The target is spore germination protein B3 from Pelotomaculum propionicicum.

Target sequence: MSIDITRSSTEVEPQYDGDSVWFNVNIDLEGDLLEQQSAENILEREVRKAIEEKIAGEVEEKVGIALEKAQREYGVDVFDFGVAFHQKYPGEWKELKGHWDEVFSNAEVNLTVEAHLRRSGLQGRRTAEK

Starting nanobody, numbered sequentially rather than by an antibody scheme: QVQLQESGGGLVQPGGSLRLSCAASGSVSSITQSGWYRQAPGKQREQVATIRSGGGTNYADSVKGRFTISRDNAKNTVYLQMNSLKPEDTAVYYCNAFKPKGPGINIQSWGQGTQVTVSS

Computed backbone of the complex, before any changes:
Amino acid sequence: MSIDITRSSTEVEPQYDGDSVWFNVNIDLEGDLLEQQSAENILEREVRKAIEEKIAGEVEEKVGIALEKAQREYGVDVFDFGVAFHQKYPGEWKELKGHWDEVFSNAEVNLTVEAHLRRSGLQGRRTAEK
Amino acid sequence: QVQLQESGGGLVQPGGSLRLSCAASGSVSSITQSGWYRQAPGKQREQVATIRSGGGTNYADSVKGRFTISRDNAKNTVYLQMNSLKPEDTAVYYCNAFKPKGPGINIQSWGQGTQVTVSS
């Protein structure tokens, strides 16, 4: 089955309770189904949902591996979560920025990945997008 | 794995109240956060309320003062008390829960959703 991911967005929502920092990371994927071998079955709501869940699960696994490497192996905020934290908590950032990589490396991450698939042609003709 | 089952939805008049329940089963001792989300037809899913295992809560601005999230650890059930309901609260309400997948990384499980309809 061929999938063309046409749009991806990531939101990073920092949280701070005065003691702990954590992040809610939401990834939304949009794509088109390009494979024709199971067109009738792919039109069914349950089959499309299962494919969406499989794609979301694969991206979740890959993002989880990348997060674990950044937090545990490198110890560096390579994803710039600090930018989102600074925007939401500018006062608290002044106290944490001096050791931000340590804060990032110890933070919990709540990861959410969703995928939404469309049949080719249902949404009109696609043009190149990021 | 964690399985989640919502209940308590229904039809209610404006100004009325409902209490949603989300019963969790499976590996429930590892849950680090639970929450309620909603999705109206043609709209994106939005967060309504969350509760962490330590008790901290968070609410969307649109529901503050009207909705209350709570947890009964003995029953492994999370509740959403919805008061002063408005037509714009009409949606399918989903619960979710986060549990560890790896060190410091939590992933979510979702329930199937329960319909809430507020109309005269």
């Amino acid at each position: 089955m061929s999938i063309d991911i046409t749009r991806s967005s990531t939101e990073v929502e920092p949280q701070y309770d005065g003691d702990s920092v954590w992040f809610n990371v939401n990834i939304d994927l949009e794509g088109d189904l390009l494979e024709q071998q199971s067109a009738e079955n792919i039109l069914e709501r349950e089959v499309r949902k299962a494919i969406e869940e499989k794609i979301a699960g694969e991206v979740e696994e890959k993002v989880g591996i990348a997060l674990e490497k950044a937090q545990r192996e490198y110890g560096v905020d390579v994803f710039d979560f600090g930018v989102a934290f600074h925007q939401k908590y500018p006062g608290e950032w002044k106290e944490l920025k001096g050791h931000w990589d340590e804060v990032f490396s110890n933070a919990e991450v709540n990861l959410t990945v969703e995928a939404h698939l469309r049949r080719s042609g249902l949404q009109g003709r696609r043009t190149a997008e990021k | 794995q964690v399985q989640l089952q919502e209940s308590g939805g229904g039809l209610v008049q404006p100004g009325g109240s409902l209490r949603l329940s989300c019963a969790a089963s499976g590996s429930v001792s590892s849950i680090t956060q639970s929450g309620w989300y909603r999705q109206a037809p043609g709209k994106q899913r939005e967060q309504v309320a969350t509760i962490r295992s330590g008790g901290g809560t968070n609410y969307a601005d649109s529901v503050k003062g009207r909705f209350t999230i709570s947890r009964d650890n003995a029953k492994n059930t999370v509740y959403l008390q919805m008061n002063s309901l408005k037509p714009e609260d009409t949606a399918v309400y989903y619960c979710n829960a986060f549990k560890p997948k790896g060190p410091g990384i939590n992933i979510q499980s979702w329930g199937q959703g329960t319909q809430v309809t507020v109309s005269s």

Every structure and outcome here comes from prediction, and none from measurement.

The first round, I107Y in the binder's CDR3, ranks about level with the starting design. Isoleucine rests against target E60, on a helix, and tyrosine also reaches L111, on a strand. However, binder K101 loses its salt bridge to target E61, which may offset the added packing. The starting design remains the incumbent.

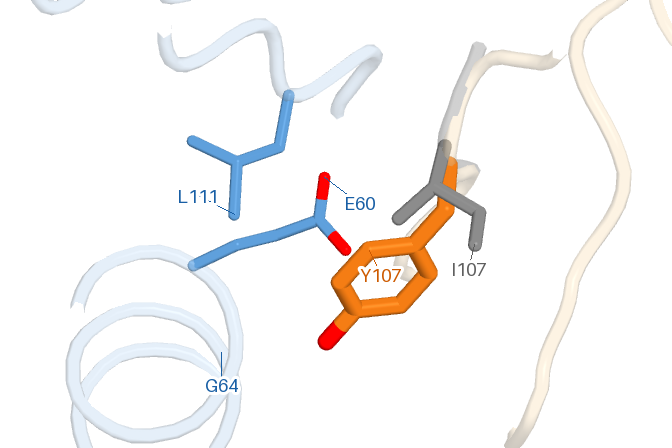
I107Y is shown with the old side chain gray, the new one orange, and target E60, G64 and L111 blue. In every panel, a dashed line is a polar contact in that particular model; the text counts only contacts that most of the models share.

Changing CDR3 with K101H and P103K ranks the design lower. The incumbent has the K101 salt bridge and a hydrogen bond from the P103 backbone to target R72, whereas the variant cannot be placed reliably. Losing either lysine's charge at 101 or proline's rigidity could be responsible.

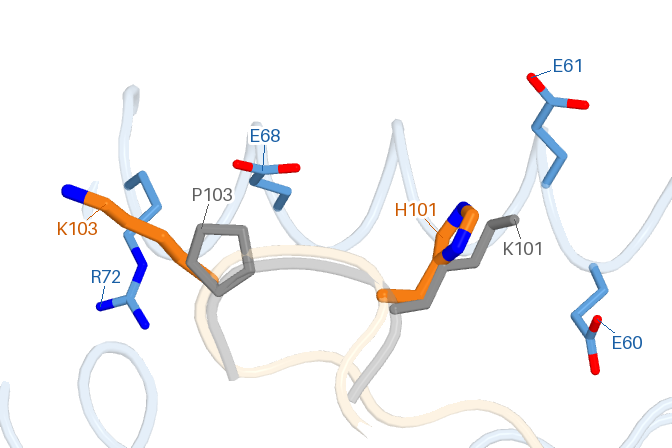
K101H and P103K appear with target E60, E61, E68 and R72.

P103R with I105F also ranks lower. Binder I105 originally lies against target L67, but the new pose is uncertain. Arginine may be unwelcome near the positive target R72, or phenylalanine may be too bulky.

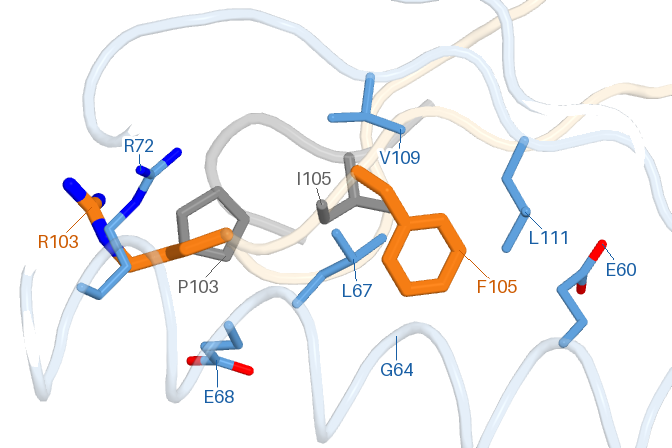
P103R and I105F appear with target residues including L67, E68, R72 and V109.

The next CDR3 pair, F98Y and P103A, ranks lower too. The incumbent's F98 leans on target N110, while the variant has no dependable placement. All three pairs remove P103, which suggests that proline helps shape the loop, though none tests it alone.

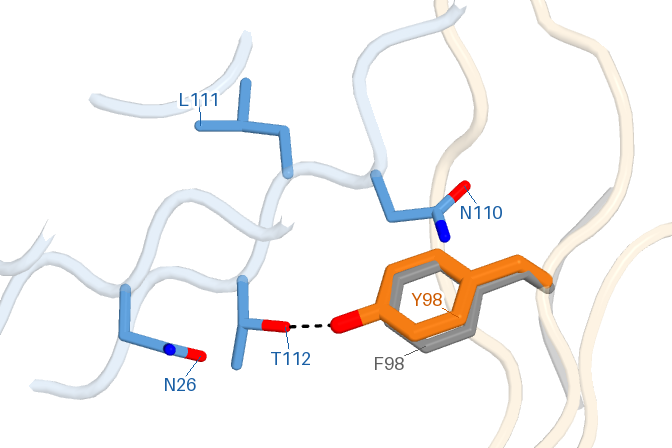
F98Y is drawn with target N26, N110, L111 and T112.

G104L ranks higher and becomes the incumbent. This CDR3 glycine offers only a backbone hydrogen bond to the backbone of target V109. Leucine keeps that bond and settles against target Q71, N106, A107 and E108, probably covering surface that glycine leaves bare.

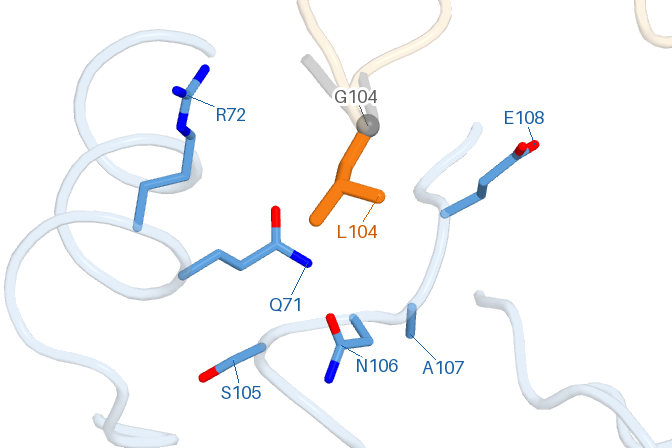
G104L is shown among target residues including Q71, N106, A107 and E108.

I107V leaves the ranking essentially unchanged and is not kept in this round. Valine meets target E60 as isoleucine does, so the extra carbon seems to contribute little.

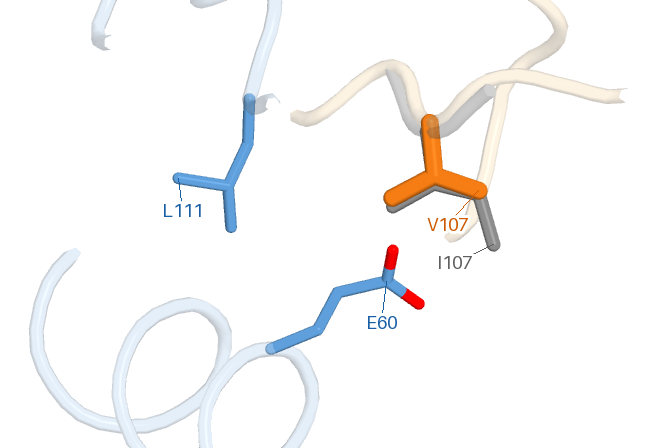
I107V appears beside target E60 and L111.

Together, P103D and L104E rank far lower. In the incumbent, P103 sits against target R72 and L104 covers the patch around target Q71, but the variant gives no trustworthy pose. Two carboxylates near target E68 and E108 may be repelled, on top of any cost of losing proline and leucine.

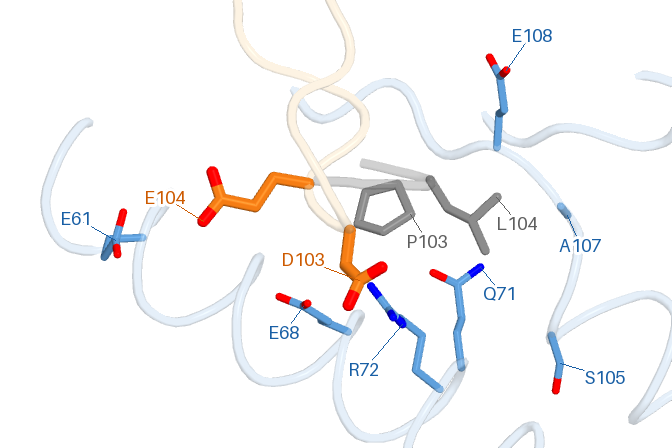
P103D and L104E are laid onto the earlier design's pose, with target residues including E68, Q71, R72 and E108.

N106G in the binder's CDR3 ranks far lower on its own. The asparagine hydrogen-bonds to target E108 and N110, lies against N110, and pairs its backbone with those of target V109 and L111, much like an added strand. With glycine, the binder's placement becomes uncertain. Removing the polar side chain and loosening the backbone probably undermines that pairing.

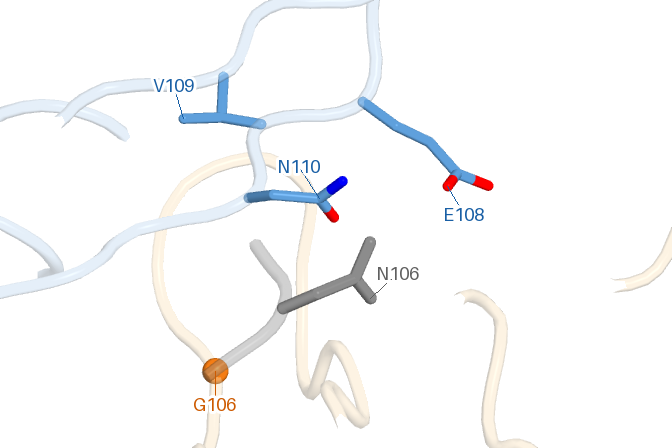
N106G is laid onto the earlier design's pose beside target E108, V109 and N110.

With G102L the design ranks higher, and the change is carried forward. This CDR3 glycine has no consistent contact, whereas leucine lies across target G64, I65 and E68, and binder P103 now meets E68 too. Because G64 has no side chain, it plausibly leaves room on the helix for a hydrophobic group beside I65.

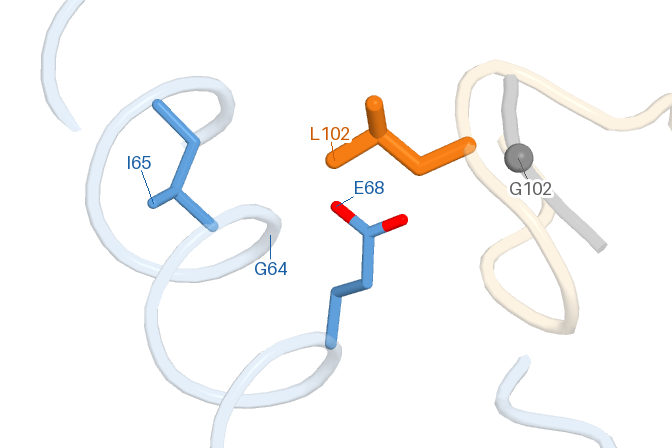
G102L is drawn with target G64, I65 and E68.

Combining I107V with Q108A ranks far higher and gives a new incumbent. Valine still meets target E60. Binder Q108 gives up its hydrogen bond and packing with target T112, leaving an alanine that only grazes L111, while binder K101 gains a salt bridge to E60. Since I107V was neutral on an earlier incumbent, Q108A or the combination is the likelier cause. Smaller side chains may let the loop settle more favorably.

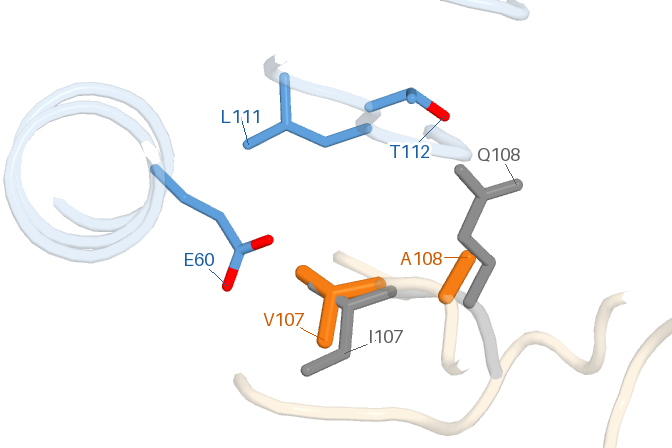
I107V and Q108A appear with target E60, L111 and T112.

In CDR2, G54S with G56T ranks higher, and both are kept. Neither glycine contacts the target consistently, nor does the new serine, and threonine merely brushes target D17 and W22. These contacts do little to explain the gain.

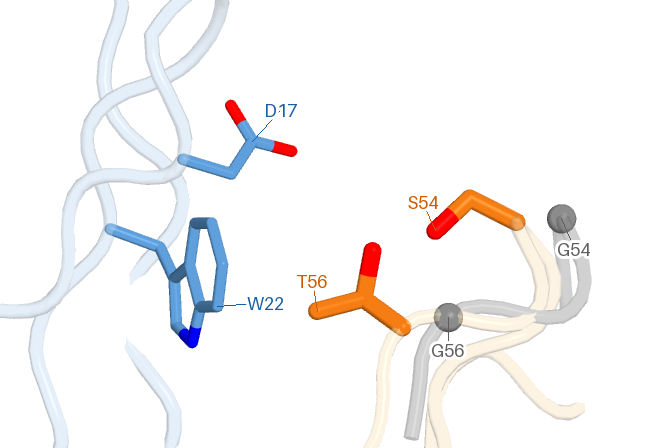
G54S and G56T are shown with target D17 and W22.

L102F with V107F roughly ties with the incumbent, which stays. Binder F102 covers the same helix residues as leucine, and F107 extends beyond target E60 to E61, G64 and L111. Meanwhile, the K101 salt bridge disappears, as does the packing of binder P103 against target E68 and binder N106 against target N110. The larger rings seem to gain contact at their neighbors' expense.

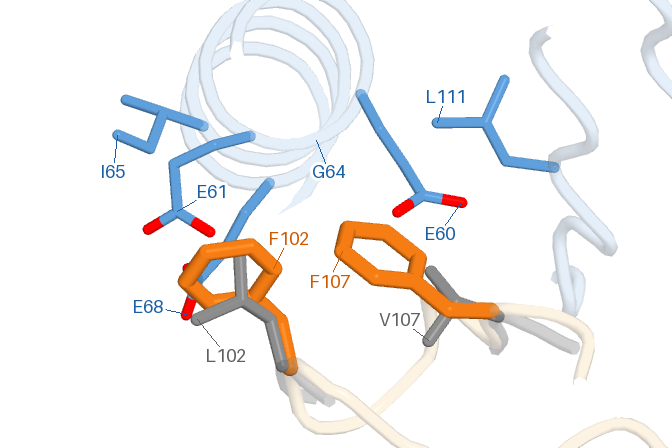
L102F and V107F appear with target E60, E61, G64, I65, E68 and L111.

The round pairing T56I with F98L ranks far lower. Binder I56 skims target D17 but no longer W22, L98 still meets target N110, and framework Q44 gains a hydrogen bond to target S9. Such small differences leave the drop unexplained. The aromatic ring at 98 or the hydroxyl at 56 may support the binder's own shape.

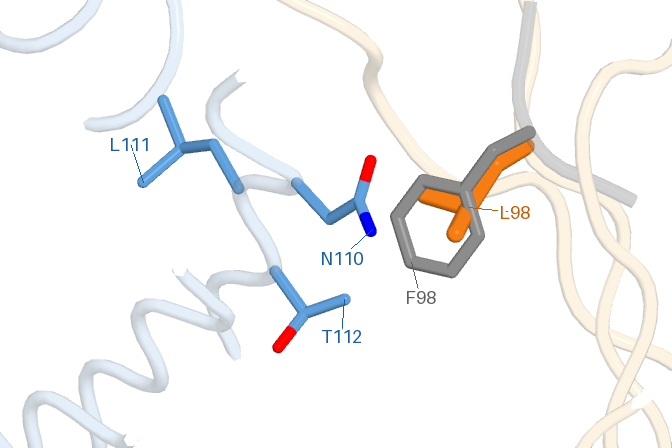
F98L is drawn with target N110, L111 and T112.

T56S with L104A likewise ranks far lower. Serine loses threonine's light contacts, and alanine retains neither leucine's packing nor the backbone bond to target V109. Binder Q33, in CDR1, also loses its hydrogen bond to target N110, suggesting a shifted pose. The missing leucine is a plausible cause, but the two changes are not separated.

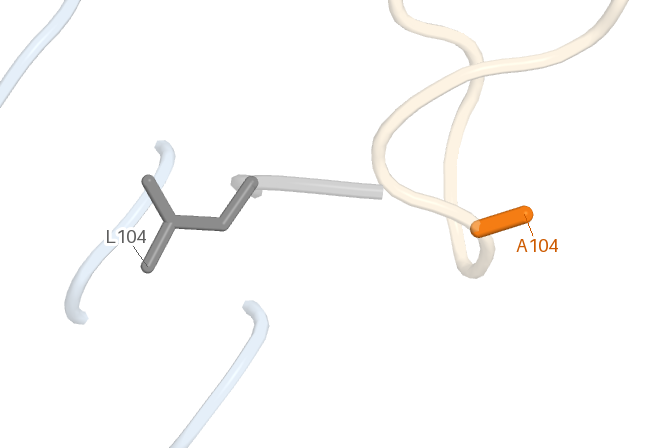
L104A is shown with the old binder laid onto the new pose and no target residue near enough to draw.

N58I in CDR2 ranks about the same and is not adopted. Asparagine grazes target Q15, and isoleucine adds only a faint contact with W22, apparently too little to matter.

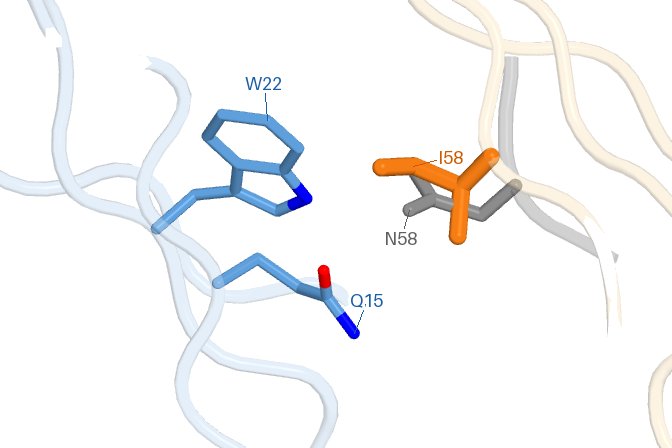
N58I appears beside target Q15 and W22.

The best design overall carries G54S, G56T, G102L, G104L, I107V and Q108A. It ranks far higher than the start, and its interface is predicted with confidence.

Final sequence: QVQLQESGGGLVQPGGSLRLSCAASGSVSSITQSGWYRQAPGKQREQVATIRSSGTTNYADSVKGRFTISRDNAKNTVYLQMNSLKPEDTAVYYCNAFKPKLPLINVASWGQGTQVTVSS

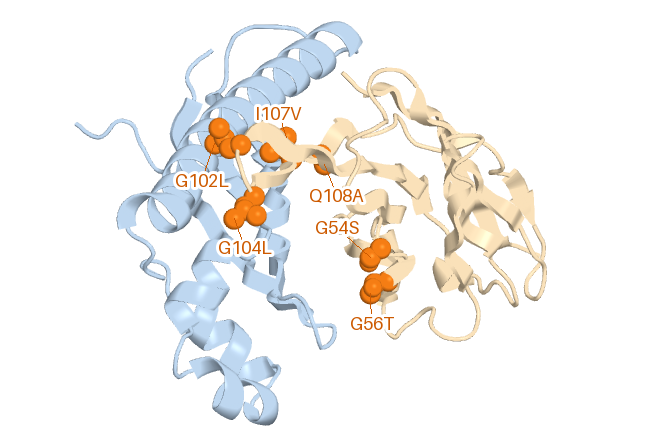
The final complex shows the target in pale blue, the binder in pale orange, and side chains changed from the start as orange spheres.

The predictions favor a CDR3 that pairs its backbone with target V109 and L111 while laying nonpolar side chains against the neighboring helix. Binder N106 anchors that pairing and adds hydrogen bonds to target E108 and N110. Leucines at binder 102 and 104 each improve on glycine, while P103 and I105 cover target E68 and R72, and L67 and V109, respectively. Compact V107 and A108 are favored together, with K101 forming a salt bridge to target E60.

Around this core, the modelled interface retains binder Q33 and F98 at target N110, R52 at target W22, and a salt bridge from framework R45 to target E114, though none is tested alone. Small polar residues at binder 54 and 56 are favored as a pair.

The predictions disfavor glycine at binder 106, an acidic pair at 103 and 104, and every tested combination that replaces P103, F98 or L104. Aromatic residues at 107 add contacts without improving the ranking, and both variants carrying one lose the K101 salt bridge.